# Antibody Fv variants against a Bacteroidota Kazal-like domain-containing protein

Target, a Kazal-like domain-containing protein from Bacteroidota: MKTIALLFTVATVFLAATSCNKNRPDCFDKKLYRQHKNDLCTDDCPGVVGCDGKLYCNECYATRQGIHVK

Starting Fv, numbered sequentially along its heavy (H:) and light (L:) chains: VH: QVQLVQSGAEVKKPGASVKVSCKAFGYTLTKYVIHWVRQAPGQGLEWVGWIQIKKGVTNYAQKFQGRVTMTRDTSISTAYMELSRLRSDDTAVYYCARILYPDNPGFIWGQGTMVTVSS VL: DIQMTQSPSSVSASVGDRVTIACRASESISSTLNWYQQRPGKAPQLLIYAASSLQSGVPSRFSGSGSGTDFTLTINSLQPEDFATYYCQQGDSSTGTFGGGTKLEIK

Predicted complex (target, then binder):
């Protein structure tokens, strides 16, 4: 019971850290983001999959978010 | 002027397959991913998968893995969805869709194709 | 996979009422949440994109809000034409998941 309180605290911290990854995925590249965050992208949307597993319209949209295309 | 026009309604028996077409107008088919979404009568929208037209890369919802195949023929600006081993709970309206454009990623929808699976 | 939970599943309201529909993501998503209106026998139509941006031609009585896991569609001053089913959709994953829908009945 007393050790459960400690385990809950640790588990909460791990779950919160896991949840925060959705705003900044593990593969997020901060340098890439800073270089490209203000890029203007074309309107075509052939579809590319980022390193985060998300579908982006084109590579420009992925790199603008700091995400490398697979 | 962008428009997705789908093939007509189909009636199938359990165990058969159905292939629905989606013809694109007003843009070059390879420039957009095509999504497929279905809706059983009185039910919600269920995503089936997408096809990246240029290279034919596909991604299917886990529920449809092994039963669905998405293809295209760029020479006639047409995407296809084939669903095999049909059962009665596959009865639905099947829609093709694409996003409007990257900054407005909401779907533009085809008119839907009713597929009825009955004995 | 991200699950989208919509509530309520149905609601009855009178013309002139304010209605709020909720959509919750199973994990945090960006503001790439869309709302659709579907009238019987028709394909869905986009109302709101990017959580709060009103699609062209949509009346200003519709508004969207929220971020992270909790999102809301609000209809201020219901009109008879607002009878429809409403769906949320998250656009952050390659799967394009939808909420279960909310049927709005007008009295």
């Amino acid at each position: 019971m007393k050790t459960i309180a400690l385990l809950f605290t640790v588990a909460t911290v791990f779950l919160a850290a896991t949840s925060c990854n959705k705003n900044r995925p593990d593969c997020f590249d901060k340098k890439l983001y800073r270089q490209h965050k203000n890029d203007l992208c074309t309107d075509d949307c052939p579809g590319v999959v980022g390193c985060d597993g998300k579908l982006y319209c084109n590579e420009c949209y992925a790199t603008r978010q700091g995400i490398h295309v697979k | 002027q962008v428009q997705l026009v789908q093939s007509g309604a189909e009636v199938k028996k359990p165990g058969a397959s159905v292939k629905v077409s989606c013809k694109a107008f007003g843009y070059t088919l390879t420039k957009y991913v095509i999504h497929w979404v279905r809706q059983a009568p009185g039910q919600g929208l269920e995503w089936v998968g997408w096809i990246q037209i240029k290279k034919g890369v596909t991604n299917y919802a886990q529920k449809f893995q092994g039963r669905v195949t998405m293809t295209r023929d760029t020479s006639i600006s047409t995407a296809y969805m084939e669903l095999s081993r049909l059962r009665s709970d596959d009865t639905a309206v099947y829609y093709c869709a694409r996003i409007l454009y990257p900054d407005n990623p909401g779907f533009i929808w085809g008119q839907g194709t009713m597929v009825t699976v009955s004995s | 996979d991200i699950q989208m939970t919509q509530s309520p599943s149905s609601v009855s309201a009178s013309v002139g009422d304010r209605v709020t529909i909720a959509c919750r993501a199973s994990e945090s998503i960006s503001s790439t949440l869309n709302w659709y209106q579907q009238r019987p026998g028709k394909a869905p139509q986009l109302l709101i994109y990017a959580a709060s941006s009103l699609q062209s031609g949509v009346p200003s009585r519709f508004s969207g809000s929220g971020s992270g896991t909790d999102f809301t569609l609000t209809i201020n001053s219901l009109q008879p034409e607002d009878f429809a089913t409403y769906y949320c959709q998250q656009g952050d994953s390659s799967t394009g998941t939808f909420g279960g829908g909310t049927k709005l009945e007008i009295k």

All structures and outcomes described here were predicted computationally, and none was checked by experiment.

## The light-chain edge and the contacts around target Cys45

Carrying L:p.Asp92Trp, the binder formed a weaker predicted interaction with the target than the starting sequence did. L:Asp92, in CDR-L3, had only grazed target Lys54, and the tryptophan variant could not be placed reliably. An acidic side chain near that lysine may have supplied an attraction that a bulky, neutral ring could not.

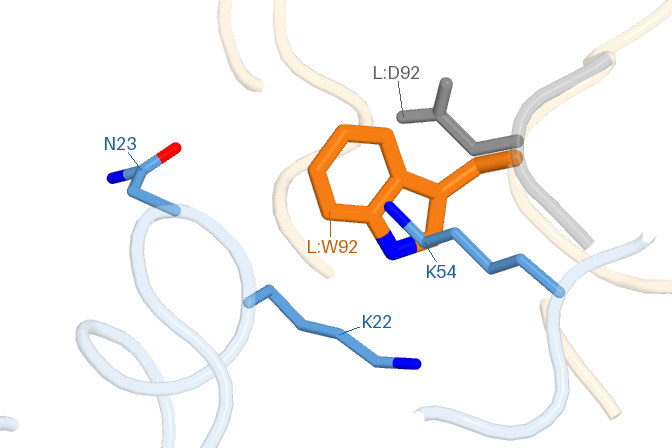
L:p.Asp92Trp is shown near target Lys22, Asn23 and Lys54, with the old side chain gray, the new one orange and target residues blue. In every panel, a dashed line is a polar contact in that particular model; the text goes by what most predictions agree on, which may be fewer bonds.

The combination of H:p.Tyr32Trp, L:p.Ser28Glu and L:p.Asp92Leu was likely a large setback. H:Tyr32, in CDR-H1, had hydrogen-bonded to the backbone of target Asp43 and rested against Cys45, whereas L:Ser28 and L:Asp92 had only skimmed target Asn23 and Lys54, respectively. No dependable binding arrangement emerged. Tryptophan is larger than tyrosine and lacks its hydroxyl, which may have spoiled the fit, but its effect was not isolated.

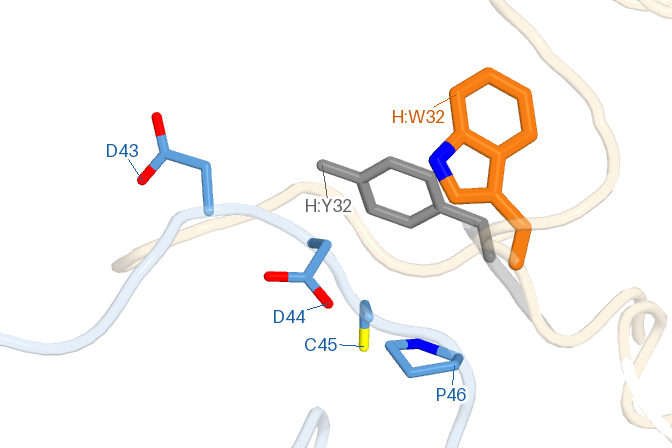
H:p.Tyr32Trp is shown beside target Asp43, Asp44, Cys45 and Pro46.

The next mutation modeled was H:p.Ile99Leu, and it appeared to impair binding. H:Ile99, in CDR-H3, had packed against target Cys45, and the variant's position on the target was uncertain. Leucine keeps the size and hydrophobicity of isoleucine but branches farther from the backbone, so shape probably mattered here.

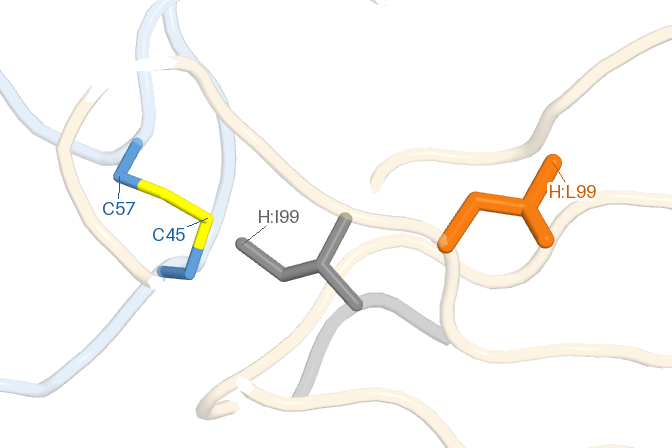
H:p.Ile99Leu is shown with target Cys45 and Cys57.

## CDR-H3 at the target helix, and neighboring CDR-H1

With H:p.Pro102Arg, H:p.Asp103Ser and L:p.Ser28Asp, the binder was predicted to hold the target less tightly. H:Pro102 had nestled against target Asp43, Cys57 and Tyr61, while H:Asp103 had just reached Tyr61 and L:Ser28 had brushed Asn23. The new contacts could not be assigned. Exchanging a compact, rigid ring for a long, charged side chain was one plausible cause among the three changes.

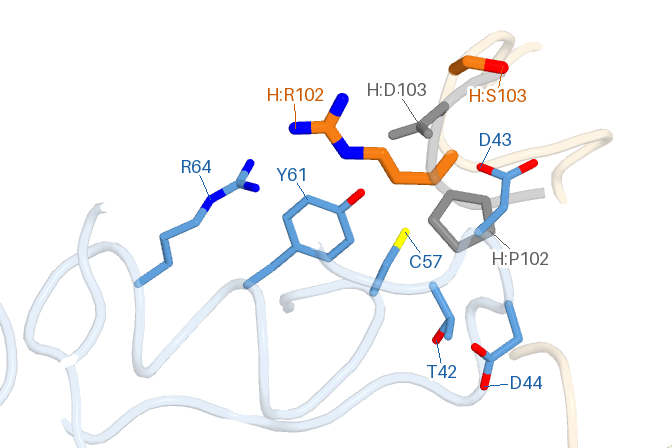
H:p.Pro102Arg and H:p.Asp103Ser are shown among target residues including Asp43, Cys57, Tyr61 and Arg64.

Carrying H:p.Val33Leu, H:p.Asp103Glu and L:p.Glu27Gln, the binder formed a stronger predicted interaction, and this variant became the parent sequence. H:Leu33 kept valine's backbone-to-backbone hydrogen bond with target Cys45 and its packing against Leu55, and also reached Pro46. H:Glu103, one methylene longer than aspartate, turned a marginal contact with target Tyr61 into a hydrogen bond and formed a salt bridge with Arg64. Neither residue at L:27, in CDR-L1, engaged the target steadily. The heavy-chain contacts offered possible explanations, but no single mutation could be credited.

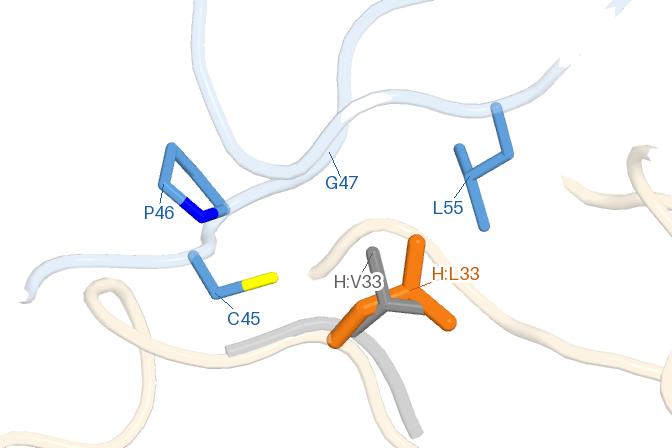
H:p.Val33Leu is shown with target Cys45, Pro46, Gly47 and Leu55.

Together, H:p.Tyr32Glu, H:p.Leu33Phe and L:p.Ser94Ala were likely a major setback relative to the new parent sequence. They replaced both the tyrosine and the leucine contacting target Cys45, along with a serine lightly touching target Gly53, Lys54 and Leu55. The complex was too uncertain to interpret. Glutamate may have been repelled by target Asp43 and Asp44, and phenylalanine may have crowded the same loop.

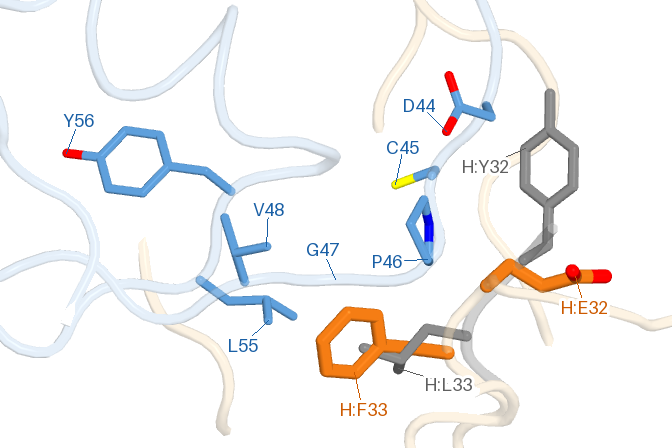
H:p.Leu33Phe and H:p.Tyr32Glu are shown with target Asp44 through Val48, Leu55 and Tyr56.

Modeled on its own, H:p.Leu29Met appeared to impair binding. Neither side chain at this CDR-H1 position made a lasting target contact, so the contacts did not explain the result. An effect on the loop's internal support was possible.

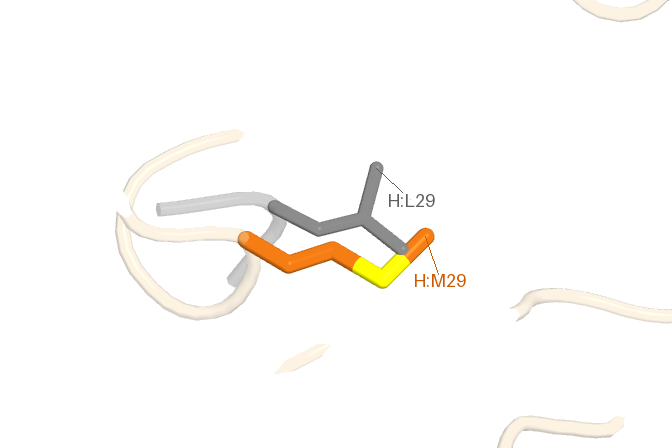
H:p.Leu29Met is shown with no target residue close enough to draw.

With H:p.Tyr32Arg, H:p.Glu103Arg and L:p.Ser93Thr, the binder was predicted to bind far less tightly. In the parent sequence, H:Tyr32 had bonded to the backbone of target Asp43, H:Glu103 had engaged Tyr61 and Arg64, and L:Ser93 had grazed Leu55. The variant found no convincing placement. Charge repulsion could have contributed, since an arginine now replaced the acidic partner of target Arg64, as could loss of the tyrosine.

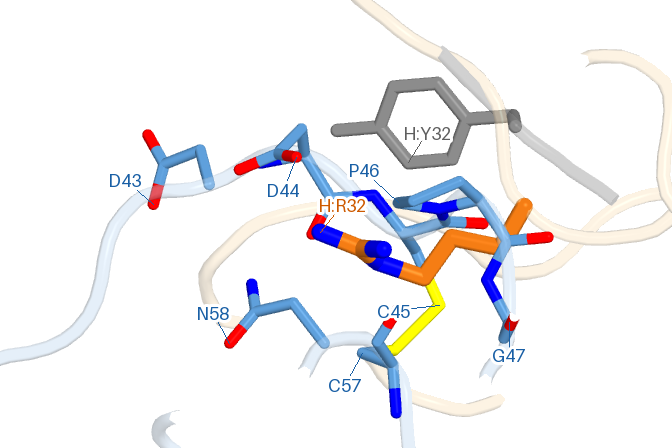
H:p.Tyr32Arg is shown with target Asp43 through Gly47, Cys57 and Asn58.

Carrying H:p.Thr30Val, H:p.Leu33Val and H:p.Pro102Ala, the binder formed a much weaker computed interaction than the parent sequence. H:Thr30 had scarcely met target Pro46, H:Leu33 had lain against Pro46 and Leu55, and H:Pro102 had fitted between Asp43, Cys57 and Tyr61. Their replacements could not be located confidently on the target. Valine at H:33 had been compatible with the starting interface, so suspicion fell more on the lost proline ring or threonine hydroxyl.

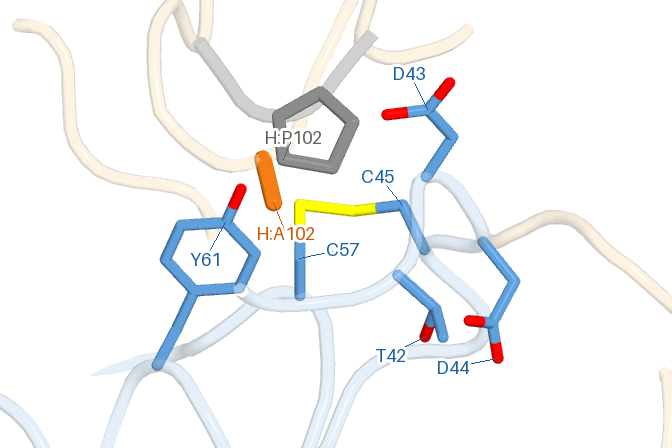
H:p.Pro102Ala is shown with target Thr42 through Cys45, Cys57 and Tyr61.

H:p.Ile99Phe was likely a setback. Unlike isoleucine, which leaned on target Cys45, phenylalanine made no steady target contact. H:Gln52 also lost its hydrogen bond and packing with target Gly47. As with leucine earlier, hydrophobicity alone seemed insufficient, and the larger ring may have unsettled neighboring loops.

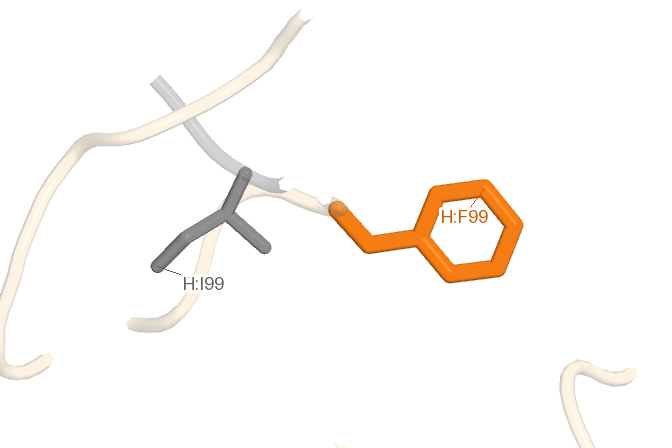
H:p.Ile99Phe is shown with no target residue within drawing distance.

## CDR-L3 and the heavy-chain loops along target Leu55 to Arg64

The next mutation modeled was L:p.Ser93Ile, which appeared to enhance binding and was carried into the parent sequence. Serine had only brushed target Leu55, whereas isoleucine packed along Leu55, Tyr56 and Cys57. Covering this strand and the adjoining cysteine with a branched hydrophobic side chain probably outweighed the accompanying loss of contact between H:Gln52 and target Pro46.

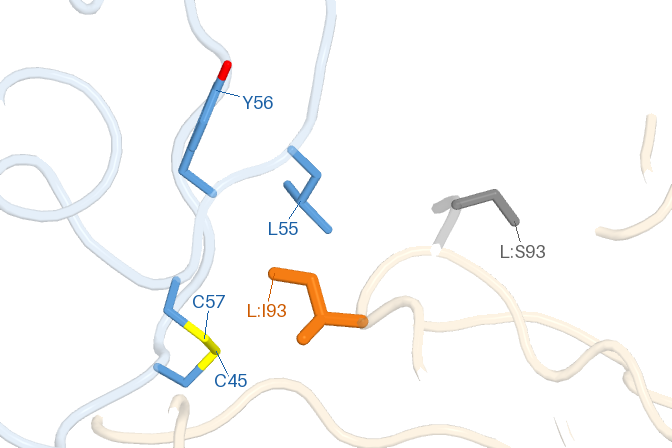
L:p.Ser93Ile is shown with target Cys45, Leu55, Tyr56 and Cys57.

With H:p.Glu103Asp, the binder was predicted to bind about as tightly, and the parent sequence kept its glutamate. The shorter aspartate gave up the salt bridge to target Arg64 and the hydrogen bond and packing with Tyr61, retaining only a glancing contact. Those interactions apparently added little in this background, perhaps because polar contacts must repay the cost of displacing water.

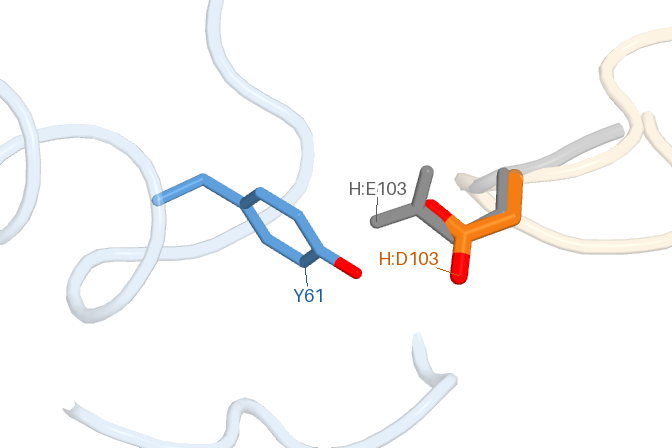
H:p.Glu103Asp is shown beside target Tyr61.

Carrying H:p.Leu33Pro, H:p.Ile99Val and L:p.Ile93Thr, the binder formed a weaker predicted interaction than the parent sequence. H:Pro33 packed against target Cys45, Pro46 and Leu55 but lost the backbone hydrogen bond to Cys45, consistent with proline's missing amide hydrogen. H:Val99 hardly reached target Cys45 and Cys57, and L:Thr93 traded broad packing for a hydrogen bond to the target Leu55 backbone.

The binder also shifted. It gained contacts with target Val49, Pro46 and Lys54, while H:Tyr32 lost its bond to Asp43 and packing against Asp44, and H:Tyr101 left Asp43. The new contacts seemingly did not compensate, although the mutations' separate effects remained unknown.

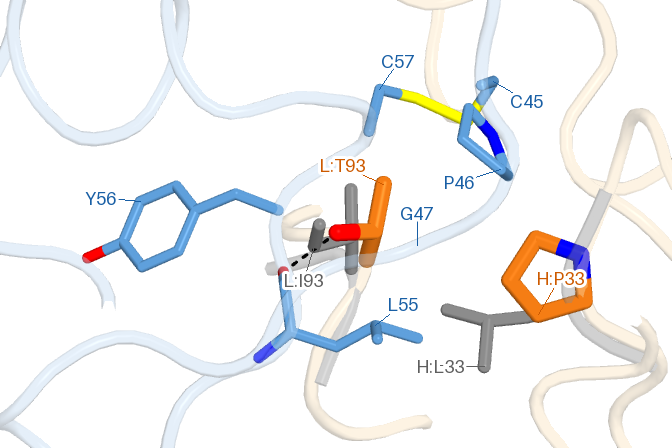
H:p.Leu33Pro and L:p.Ile93Thr are shown with target Cys45 through Gly47 and Leu55 through Cys57.

## CDR-H1 and CDR-H2 at target Cys45, Gly47 and Leu55

H:p.Leu33Val alone was likely an improvement, and it joined the parent sequence, restoring the starting residue. Valine preserved the backbone bond to target Cys45 and packed against Leu55, whereas leucine in this background had lain against Pro46 and Gly47. L:Ser94 also exchanged packing against target Leu55 for a hydrogen bond to its backbone. The smaller side chain may have let both chains settle better around that strand.

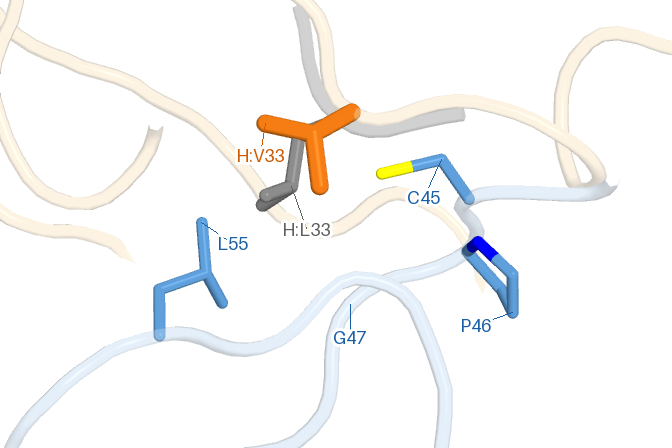
H:p.Leu33Val is shown with target Cys45, Pro46, Gly47 and Leu55.

When H:p.Gln52Pro was modeled, it appeared to impair binding severely. H:Gln52, in CDR-H2, had rested on target Gly47 and hydrogen-bonded to its backbone, while proline made no persistent contact. Packing increased elsewhere, between H:Lys31 and target Asp44, H:Val33 and Pro46, and L:Ser94 and Leu55. This apparently could not offset the missing hydrogen bond or any distortion proline imposed on CDR-H2.

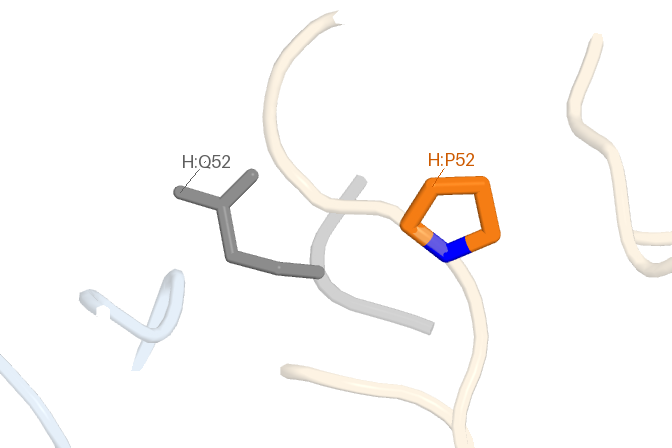
H:p.Gln52Pro is shown with no target residue near enough to include.

With H:p.Lys31Leu, H:p.Trp50Met and L:p.Ile93Arg, the binder was expected to bind far less tightly. H:Lys31 had shared a backbone hydrogen bond with target Cys45, and H:Trp50 and L:Ile93 had both covered target Leu55. No trustworthy arrangement was obtained. Leucine could in principle keep a backbone bond, so removing the aromatic ring or putting a charge against the hydrophobic strand seemed likelier causes, though neither was tested alone.

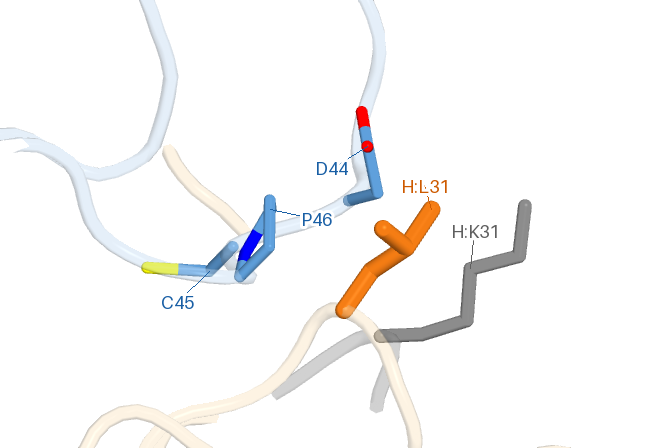
H:p.Lys31Leu is shown with target Asp44, Cys45 and Pro46.

## The whole interface

The best design carried H:p.Asp103Glu, L:p.Glu27Gln and L:p.Ser93Ile, with valine again at H:33, and was predicted to be far better than the start.

Its sequence: VH: QVQLVQSGAEVKKPGASVKVSCKAFGYTLTKYVIHWVRQAPGQGLEWVGWIQIKKGVTNYAQKFQGRVTMTRDTSISTAYMELSRLRSDDTAVYYCARILYPENPGFIWGQGTMVTVSS VL: DIQMTQSPSSVSASVGDRVTIACRASQSISSTLNWYQQRPGKAPQLLIYAASSLQSGVPSRFSGSGSGTDFTLTINSLQPEDFATYYCQQGDISTGTFGGGTKLEIK

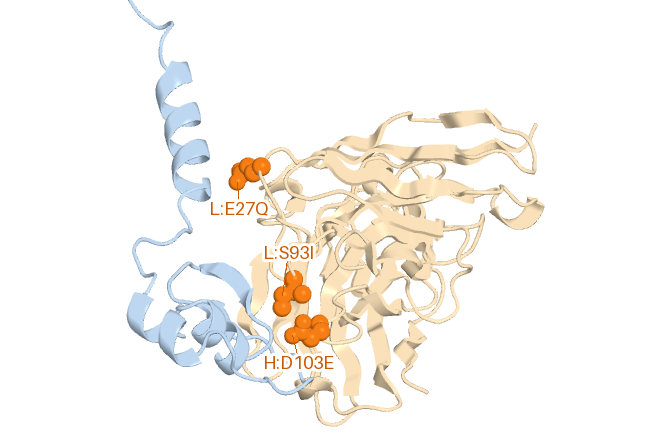
The final complex is shown with the target pale blue, the binder pale orange and side chains that differ from the start as orange spheres.

The predictions favored a binder that held the backbone of the target's Asp43 to Gly47 loop. H:Lys31 and H:Val33 bonded to target Cys45 through their own backbones, while H:Tyr32 and H:Gln52 bonded to Asp43 and Gly47. Closely fitted nonpolar side chains surrounded these bonds: H:Ile99 at target Cys45, H:Pro102 at Cys57 and Tyr61, and H:Val33 and H:Trp50 at Leu55. The individually supported gains were a branched hydrophobic residue at L:93 and, alongside it, valine rather than leucine at H:33. Near target Tyr61 and Arg64, either acidic residue served at H:103.

The predictions disfavored proline at H:52, leucine or phenylalanine at H:99, methionine at H:29 and tryptophan at L:92. Less directly, because the evidence came from combined mutations, they argued against replacing H:Tyr32, H:Trp50 or H:Pro102, placing proline or phenylalanine at H:33, and introducing arginine at H:103 or L:93.